# Designing an antibody against a Rathayibacter N-acetyltransferase

One aspartate, on an acidic loop of the N-acetyltransferase from Rathayibacter rathayi, sits ringed by antibody side chains. This enzyme is our target, and the binder is an antibody Fv. Every structure and binding effect here is computed, and none has been measured.

Target: MWVLADASHEEALNHFVCADPPKWLWDKHRGRHHPSKWELETQSAIRGLRLPVPEDEGVILAMFGSEIAGVIWLSFDVDETQLLVRAIATHIDYRGTGLGGRLLDEGLRLLEANRLYHQLDCAFWANIHSSNDASKHLFASRGFVDIDESPVGTSPAGLHTWAKAPGLV

Starting antibody: VH: QVQLVQSGAEVKKPGASVKVSCKASGYKIIFHQLHWVRQAPGQRPEWMGWINPATSKSKYSQKFQDRVNLTRDTSASTVFMELINLRFEDTAIYYCIRQDRRGPWGQGTLVTVSS VL: EIVLTQSPLSLPVTLGQPASISCRSSQDLRRRTGYSSLNWFQQRPGQSPRRLIYKASNRDSGVPDRFSGSGSGTDFTLRISRVEAEDIGVYYCMQTFQKPRTFGQGTRLEIK

Backbone model:
């Protein structure tokens, strides 16, 4: 069931788990490390949500009973003409179920609705870690293309800009 | 690296037209609107319009609506601005700009209208 | 259309000293979300403009932290905490609240 997040969901989101393993690893010589640190960064962003979000943002939840199975966080920046997927995550227990694709489809429907309402003519955007193969495949399957313009090896935090052009299916 | 490279300076007579090109490199133009702004000597910049290269949809400011036409050639990664019925007050530097205003801006094209 | 009025129009400064530029809008620039649709641009001599600040107070990528923006609604300020030689040029405010998008008349920053 798709639900727009409100203040009643904040506590559950503060404990959301999408990273595997769900926390930083530690050893004496390396200190903190993680095999998929982008998962922890996304988890931290979702846990830091304050609800309700501003009117130019939206958070869609995939609810299974009272559980939050998935989260997609969107922004609708009329001033900068940018429609952005800020974060997308499937709860660790719902990985491999196709939920990520359905969650992105719902997010794109809301981005499209806002594009029409605000009479914008701009692409949809996302920032995806260059090593996040799962997200790269997911977004590519929905018509996003890696358009990152940073010089080689200079992308902030390993993030690449991806975009879905307006008027393409 | 992303660049917008514009065509060279032009000298035109009143009543003529000018067509300024803006060639993009380092990115695919279908993902961003391209805006046109002009700046007369010693004056503030003035927005003229935009085009979406993916759809060819465009919008113009009221001041220029009857005299400006924006077009594109996506295979050449190029957008064009045509201004017709030139007047002395159209003397300015004309810039193309990628939509997010973070740039890049083109280097500018000086159009001089002189009799 | 929305008129933006800058002051001063000419601002001589000494290197290493602060500088402050004001922009006043003929209309309230606040969006329903609370932010103000006001941008600041720098135009160095012989160059195209470069954006410094968006939404009144957010620095654009790669902009030094000596640049800051403040204000809301109709009154806005760009501050440079310590002016450097490369800061010479003209500074414009620009509104993105409504079309046509309009610029202020500019403030020329010069070293004494």
């Amino acid at each position: 069931m798709w639900v727009l997040a409100d203040a009643s969901h904040e506590e559950a989101l503060n404990h959301f788990v999408c990273a595997d393993p769900p926390k930083w690893l530690w050893d004496k010589h390396r200190g903190r490390h993680h095999p998929s640190k982008w998962e922890l960064e996304t988890q931290s962003a979702i846990r830091g949500l304050r609800l309700p979000v501003p009117e130019d943002e939206g958070v869609i939840l995939a609810m299974f009973g009272s559980e939050i199975a998935g989260v997609i966080w969107l922004s609708f920046d009329v001033d900068e003409t940018q429609l952005l997927v800020r974060a997308i995550a499937t709860h660790i227990d719902y990985r491999g179920t196709g939920l990520g694709g359905r969650l992105l489809d719902e997010g794109l429907r809301l981005l499209e609705a806002n594009r029409l309402y605000h009479q914008l003519d701009c692409a949809f955007w996302a920032n995806i870690h260059s090593s996040n193969d799962a997200s790269k495949h997911l977004f590519a399957s929905r018509g996003f293309v890696d358009i990152d313009e940073s010089p080689v090896g200079t992308s902030p935090a390993g993030l690449h800009t991806w975009a879905k052009a307006p008027g393409l299916v | 690296q992303v660049q917008l490279v514009q065509s060279g300076a032009e000298v035109k007579k009143p009543g003529a037209s000018v067509k300024v090109s803006c060639k993009a490199s380092g990115y695919k133009i279908i993902f961003h609107q391209l805006h046109w702004v002009r700046q007369a000597p010693g004056q503030r910049p003035e927005w003229m319009g935009w085009i979406n290269p993916a759809t060819s949809k465009s919008k113009y400011s009221q001041k220029f609506q009857d005299r400006v036409n924006l077009t594109r050639d996506t295979s050449a990664s190029t957008v064009f601005m045509e201004l017709i019925n030139l007047r002395f007050e159209d003397t300015a530097i004309y810039y193309c700009i990628r939509q997010d205003r973070r740039g890049p801006w083109g280097q500018g094209t000086l159009v001089t209208v002189s009799s | 259309e929305i008129v933006l009025t800058q002051s001063p129009l000419s601002l001589p400064v000494t290197l290493g000293q602060p500088a402050s530029i004001s922009c006043r809008s003929s209309q309230d620039l606040r969006r329903r979300t609370g932010y103000s649709s006001l941008n600041w641009f720098q135009q160095r001599p012989g160059q195209s403009p470069r954006r410094l600040i968006y939404k009144a107070s957010n620095r654009d990528s790669g902009v030094p932290d000596r640049f800051s923006g403040s204000g809301s609604g109709t009154d806005f300020t760009l501050r440079i905490s310590r002016v450097e030689a490369e800061d010479i040029g003209v500074y414009y405010c620009m509104q993105t609240f409504q079309k046509p998008r309009t610029f202020g008349q500019g403030t020329r920053l010069e070293i004494k």

Numbering runs sequentially along each chain, not by an antibody scheme. Each mutant is made from, and compared with, the best design so far, called the parent.

## CDR-H2 and its surroundings

Problem: Heavy-chain N52 hydrogen-bonds to target D121 and rests against it. What does N52R do?

Solution: Computed binding drops sharply. No reliable pose emerges; arginine's charge complements aspartate, but its length may not fit here.

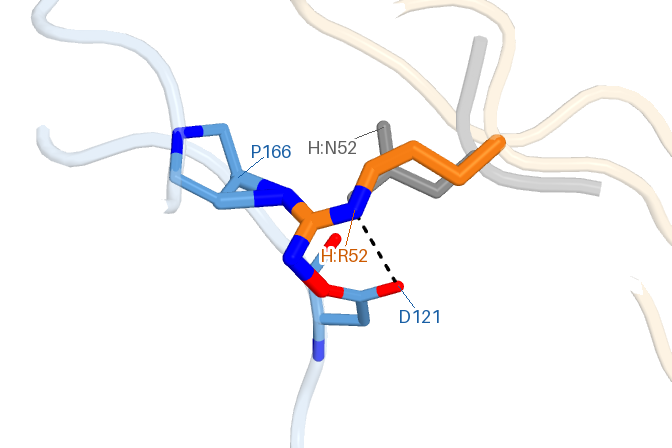
Heavy-chain N52R near target D121 and P166, with the old side chain gray, the new one orange and target residues blue. Throughout, dashed lines are the polar contacts of just the one model drawn; the discussion ignores those that don't recur across predictions.

Problem: Heavy-chain W50 lies against target D121, heavy-chain R98 forms a salt bridge with target E149, and light-chain Y35 touches target D79. What follows from W50V, R98G and Y35F together?

Solution: A large loss is predicted, with no dependable pose. An aromatic ring, a positive charge and a hydroxyl disappear at once, so blame cannot be assigned.

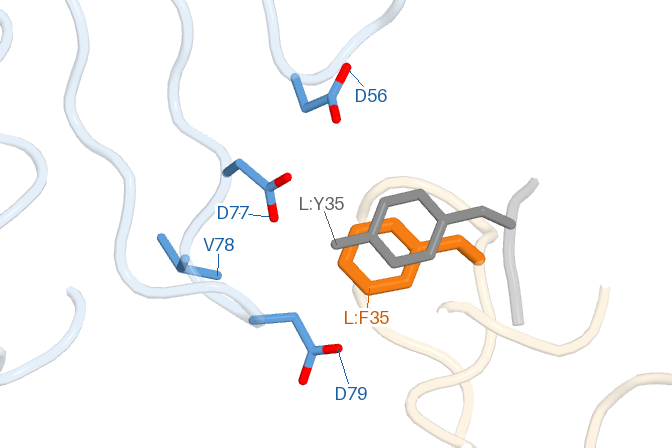
Light-chain Y35F near target D56, D77, V78 and D79.

Problem: How does heavy-chain N52S affect the pairing with target D121?

Solution: The modelled interface improves greatly, and this mutant becomes the parent. S52 keeps the hydrogen bond, while heavy-chain T55 now bonds to D121 and packs against it and target P166. The smaller side chain probably lets the loop settle closer.

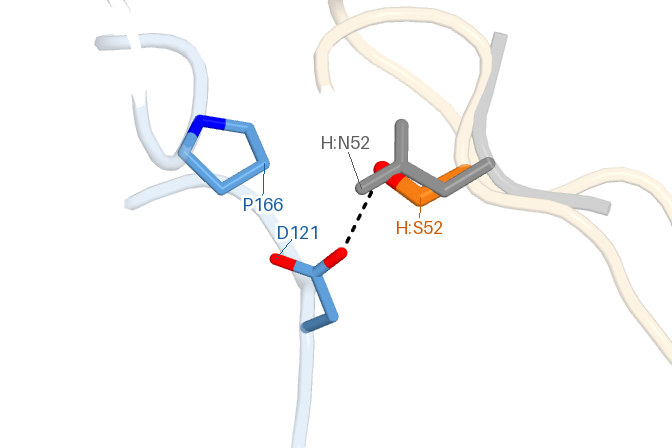
Heavy-chain N52S near target D121 and P166.

Problem: Heavy-chain S52 now hydrogen-bonds to target D121. How does S52D fare?

Solution: It is predicted to be strongly deleterious, and the pose becomes uncertain. Aspartate is about the size of the original asparagine, so repulsion from D121 is the likely cause.

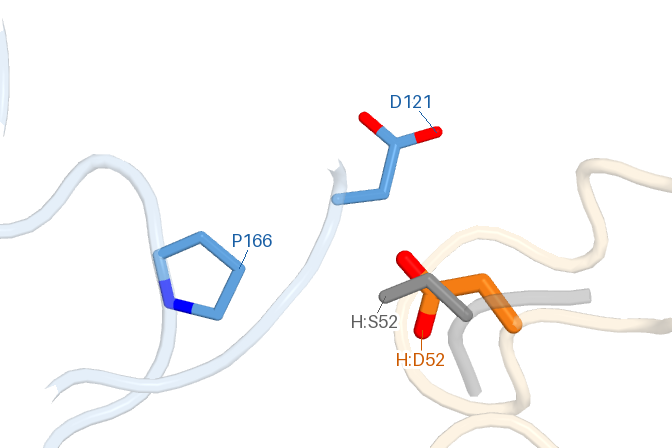
Heavy-chain S52D near target D121 and P166.

## CDR-L1 and CDR-H1

Problem: Light-chain T33 packs against target E55 and D56. What comes of T33N?

Solution: The mutation is predicted to be neutral, and the parent stays. N33 hydrogen-bonds to D56, apparently an even trade for the packing.

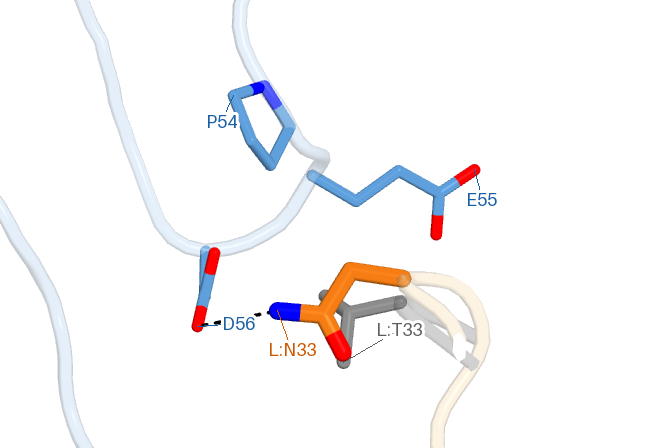
Light-chain T33N near target P54, E55 and D56.

Problem: Light-chain S37 hydrogen-bonds to target D79, the ringed aspartate. What about S37D?

Solution: The modelled interface deteriorates badly. Two negative charges now sit close together, and light-chain Y35 and T96 lose their contacts with D79. Repulsion seems to disturb the whole pocket.

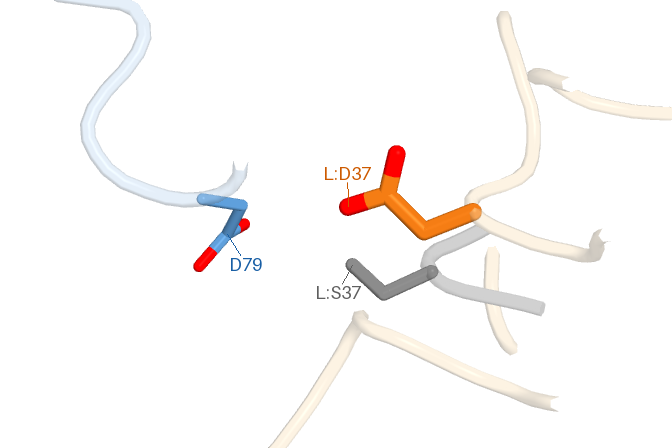
Light-chain S37D near target D79.

Problem: Heavy-chain H32 touches target W125, light-chain R32 forms a salt bridge with target E55, and light-chain G34 has no lasting contact. What results from heavy-chain H32Y with light-chain R32T and G34R?

Solution: Computed binding goes up, and all three are carried forward. Y32 keeps W125, reaches target I147 and hydrogen-bonds to target E149. T32 packs against target E55 and D56, while R34 touches target P54 and forms a salt bridge with D56. Light-chain Y35 also gains a hydrogen bond to target D79. Any of the three could contribute.

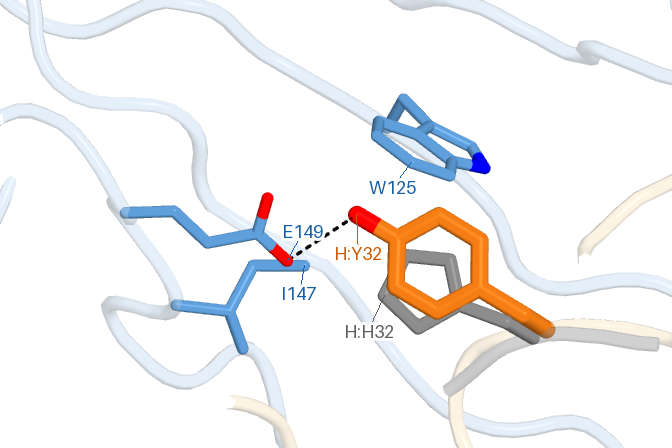
Heavy-chain H32Y near target W125, I147 and E149.

Problem: Light-chain T33 now only grazes target E55. What does T33K change?

Solution: Computed binding holds level, so the parent remains. Lysine also just brushes E55, suggesting that a positive charge adds little unless it can pair closely.

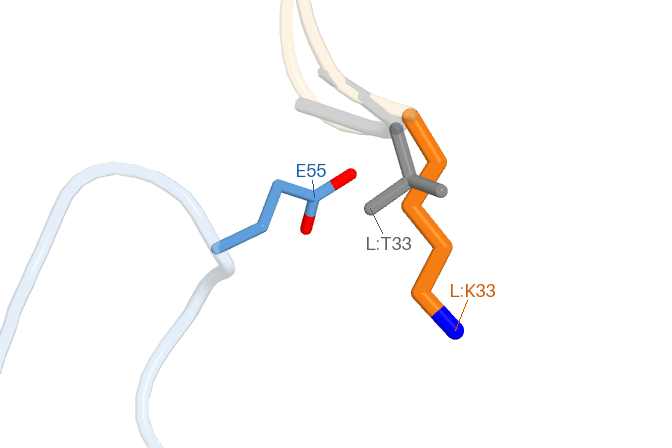
Light-chain T33K near target E55.

## The CDR3 loops

Problem: Heavy-chain Q99 hydrogen-bonds to the backbone of target T81, heavy-chain G103 has no stable contact, and light-chain R101 skims target V78 and D79. What happens with Q99A, G103N and light-chain R101P?

Solution: The set is predicted to be beneficial and gives the new parent. A99 bonds to T81 through its own backbone, while N103 and P101 make no steady contact. Heavy-chain F31 gains target A123, and heavy-chain Q33 engages target D121, although some packing against D79 is lost. The benefit may be indirect, through loop shape, and no single mutation can claim it.

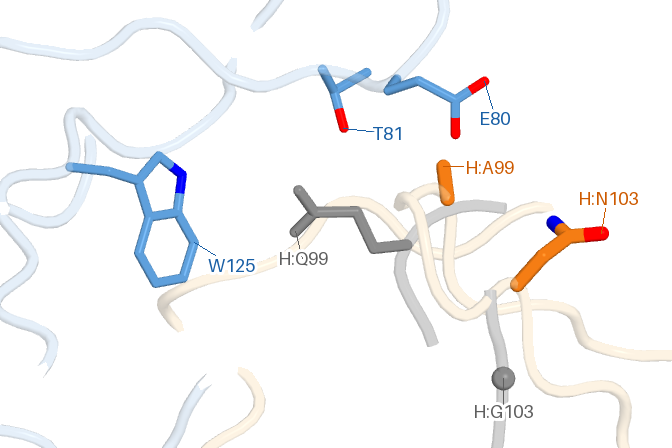
Heavy-chain Q99A and G103N near target E80, T81 and W125.

## The acidic loops and the hydrophobic patch

Problem: Heavy-chain Y27 grazes target E149. Light-chain R31 touches target V78 and forms a salt bridge with target D79, to which light-chain S37 hydrogen-bonds. How do Y27L, R31N and S37M fare?

Solution: They are expected to hurt considerably. L27 still grazes E149, N31 hardly reaches D79, and M37 merely packs against it. Light-chain contacts with target E55 and D56 also slip. Depriving D79 of two polar partners is a plausible explanation.

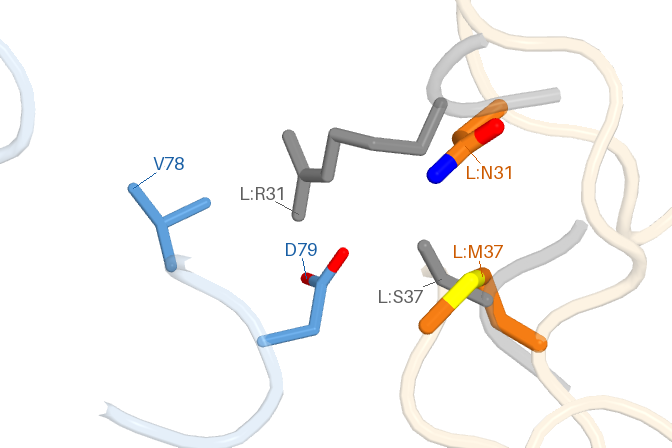
Light-chain R31N and S37M near target V78 and D79.

Problem: Heavy-chain F31 nestles among target A123, W125, V145, I147, A163, K164 and A165. Heavy-chain Y32 touches W125, and Y27 skims target E149. What do Y27S, F31W and Y32T do?

Solution: Computed binding falls steeply. S27 and T32 keep their predecessors' contacts, and W31 keeps all but K164. However, heavy-chain I30 loses target A165, and heavy-chain Q33 loses target C122. The larger ring may displace the loop, though the other mutations could share responsibility.

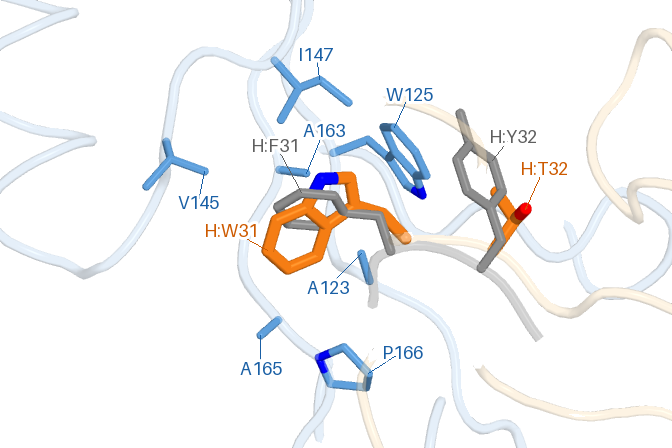
Heavy-chain F31W and Y32T near target A123, W125, V145, I147, A163 and A165.

Problem: Light-chain R34 touches target P54 and forms a salt bridge with target D56. What is the effect of R34N?

Solution: The modelled interface is about as good, and the parent is kept. N34 only brushes P54, so the salt bridge appears dispensable.

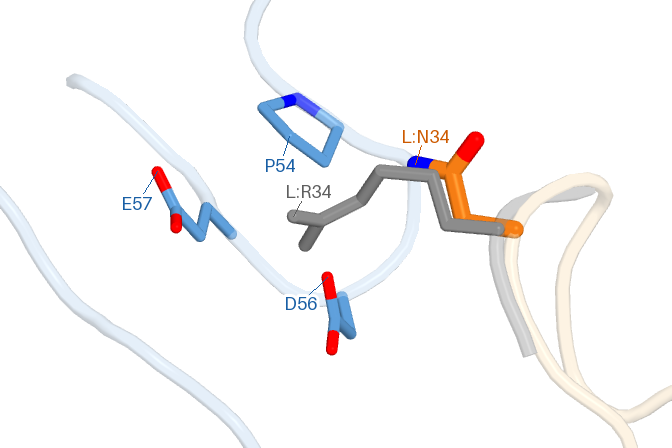
Light-chain R34N near target P54, D56 and E57.

Problem: Light-chain K55 forms a salt bridge with target D77. What is the effect of K55W?

Solution: The result is a large predicted loss. W55 lies against D77, light-chain Y35 loses its hydrogen bond to target D79, and heavy-chain Q33 stops packing on target C122. Tryptophan cannot offset the aspartate's charge and probably crowds its neighbours.

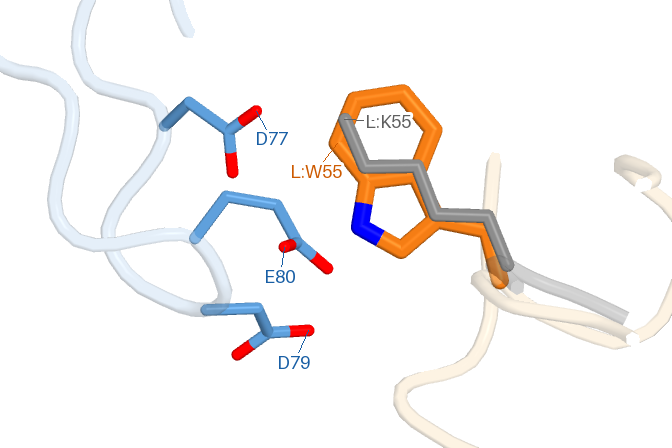
Light-chain K55W near target D77, D79 and E80.

## Around the interface's rim

Problem: Heavy-chain R102 skims target E149 and P151, light-chain T32 packs against target E55 and D56, and light-chain T96 hydrogen-bonds to target D79. What comes of R102D, T32N and T96S?

Solution: Together they are predicted to be neutral and are not retained. D102 makes no lasting contact, N32 keeps E55, and S96 preserves the bond to D79, presumably because it still has a hydroxyl.

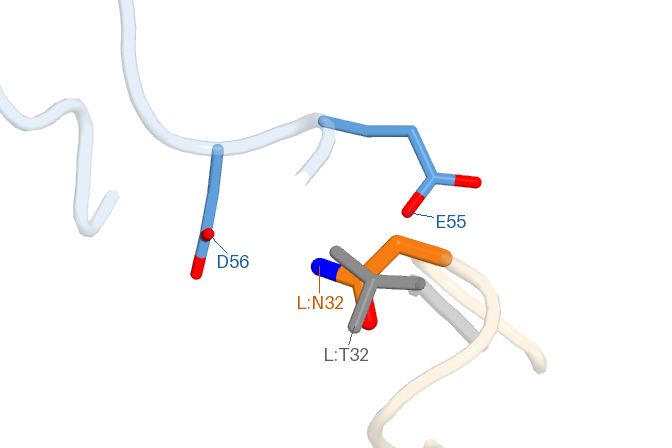
Light-chain T32N near target E55 and D56.

Problem: Heavy-chain Y27 grazes target E149. Heavy-chain T55 bonds to target D121 and touches target P166, while heavy-chain R101 forms salt bridges with target D77 and E80. How do Y27H, T55H and R101Y fare?

Solution: The modelled interface deteriorates severely. H27 loses contact, while H55 keeps its partners and adds a hydrogen bond to the backbone of target G167. Y101 trades both salt bridges for packing against target Q82, and heavy-chain Q33 loses its backbone partners at target D121 and C122. The missing charge is a likely, though not isolated, cause.

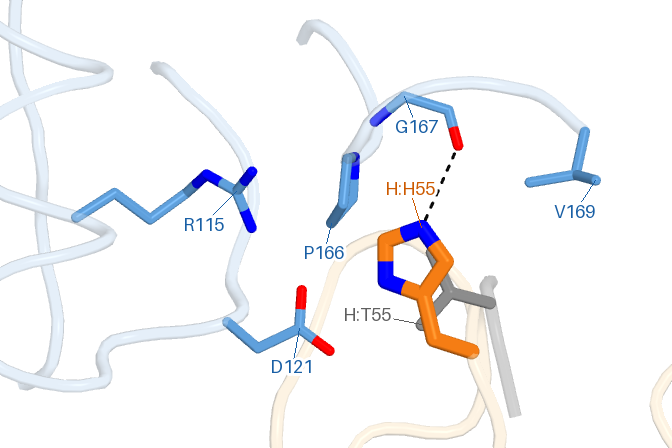
Heavy-chain T55H near target R115, D121, P166, G167 and V169.

Problem: Heavy-chain Y32 touches target W125, heavy-chain K57 forms a salt bridge with target D121, and heavy-chain R102 skims target E149 and P151. What follows from Y32H, K57V and R102E?

Solution: Computed binding scarcely moves, leaving the parent in place. H32 keeps W125, V57 still packs against D121, and E102 makes no steady contact. D121's other partners may make the salt bridge unnecessary.

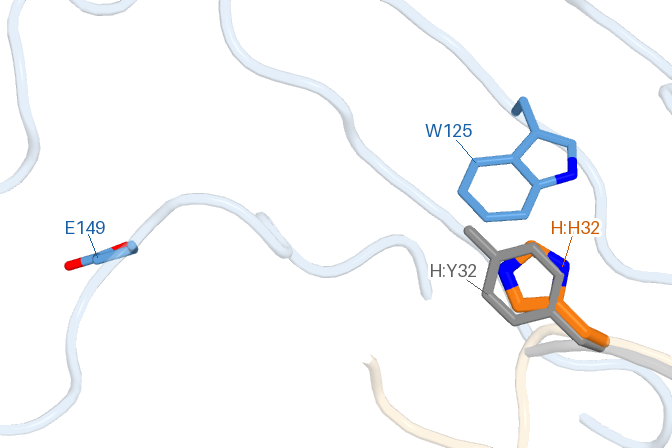
Heavy-chain Y32H near target W125 and E149.

Problem: Heavy-chain K28 has no stable contact with the target. What does K28R do?

Solution: No real change is predicted, and the mutation is not kept. R28 brushes target V145 and I147, probably too lightly to matter.

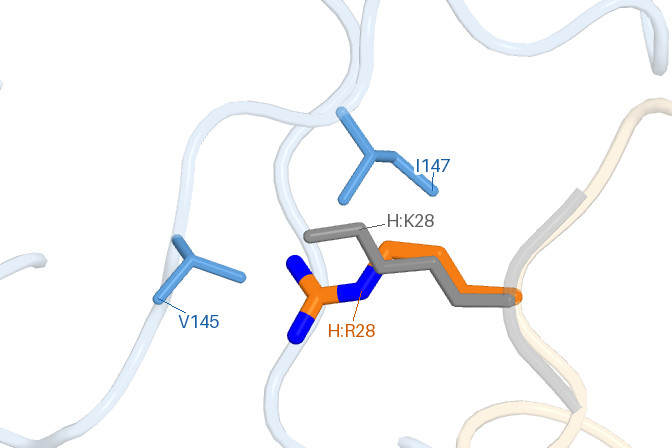
Heavy-chain K28R near target V145 and I147.

## What this target wants

The best design carries heavy-chain H32Y, N52S, Q99A and G103N, with light-chain R32T, G34R and R101P. It is predicted to bind far better than the start, with a confidently modelled interface.

Final antibody: VH: QVQLVQSGAEVKKPGASVKVSCKASGYKIIFYQLHWVRQAPGQRPEWMGWISPATSKSKYSQKFQDRVNLTRDTSASTVFMELINLRFEDTAIYYCIRADRRNPWGQGTLVTVSS VL: EIVLTQSPLSLPVTLGQPASISCRSSQDLRRTTRYSSLNWFQQRPGQSPRRLIYKASNRDSGVPDRFSGSGSGTDFTLRISRVEAEDIGVYYCMQTFQKPPTFGQGTRLEIK

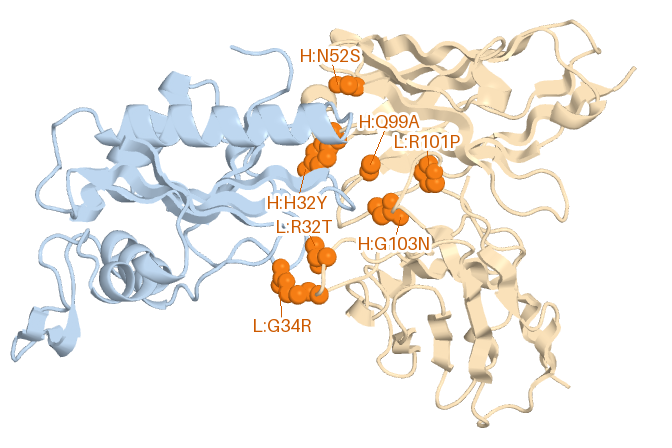
The final complex, with the target pale blue, the antibody pale orange and side chains that differ from the start as orange spheres.

The predictions favor positive charges and hydrogen-bond donors around the target's D77–E80 loop. Light-chain R31, Y35, S37 and T96 surround D79, light-chain K55 and R51 meet D77 and E80 respectively, and heavy-chain R101 bridges both.

At target D121, they favor a small, uncharged donor at heavy-chain position 52, with serine the clearest single predicted gain, supported by heavy-chain Q33, W50 and T55. Heavy-chain F31 covers the hydrophobic patch around target W125 and I147, and heavy-chain R98 pairs with target E149, though neither was tested alone.

Light-chain positions 32 to 34 and heavy-chain positions 28, 57 and 102 appear tolerant. The predictions argue against acids directly facing target D79 or D121, bulk at heavy-chain position 52, and aromatic replacements for the positive residues beside target D77.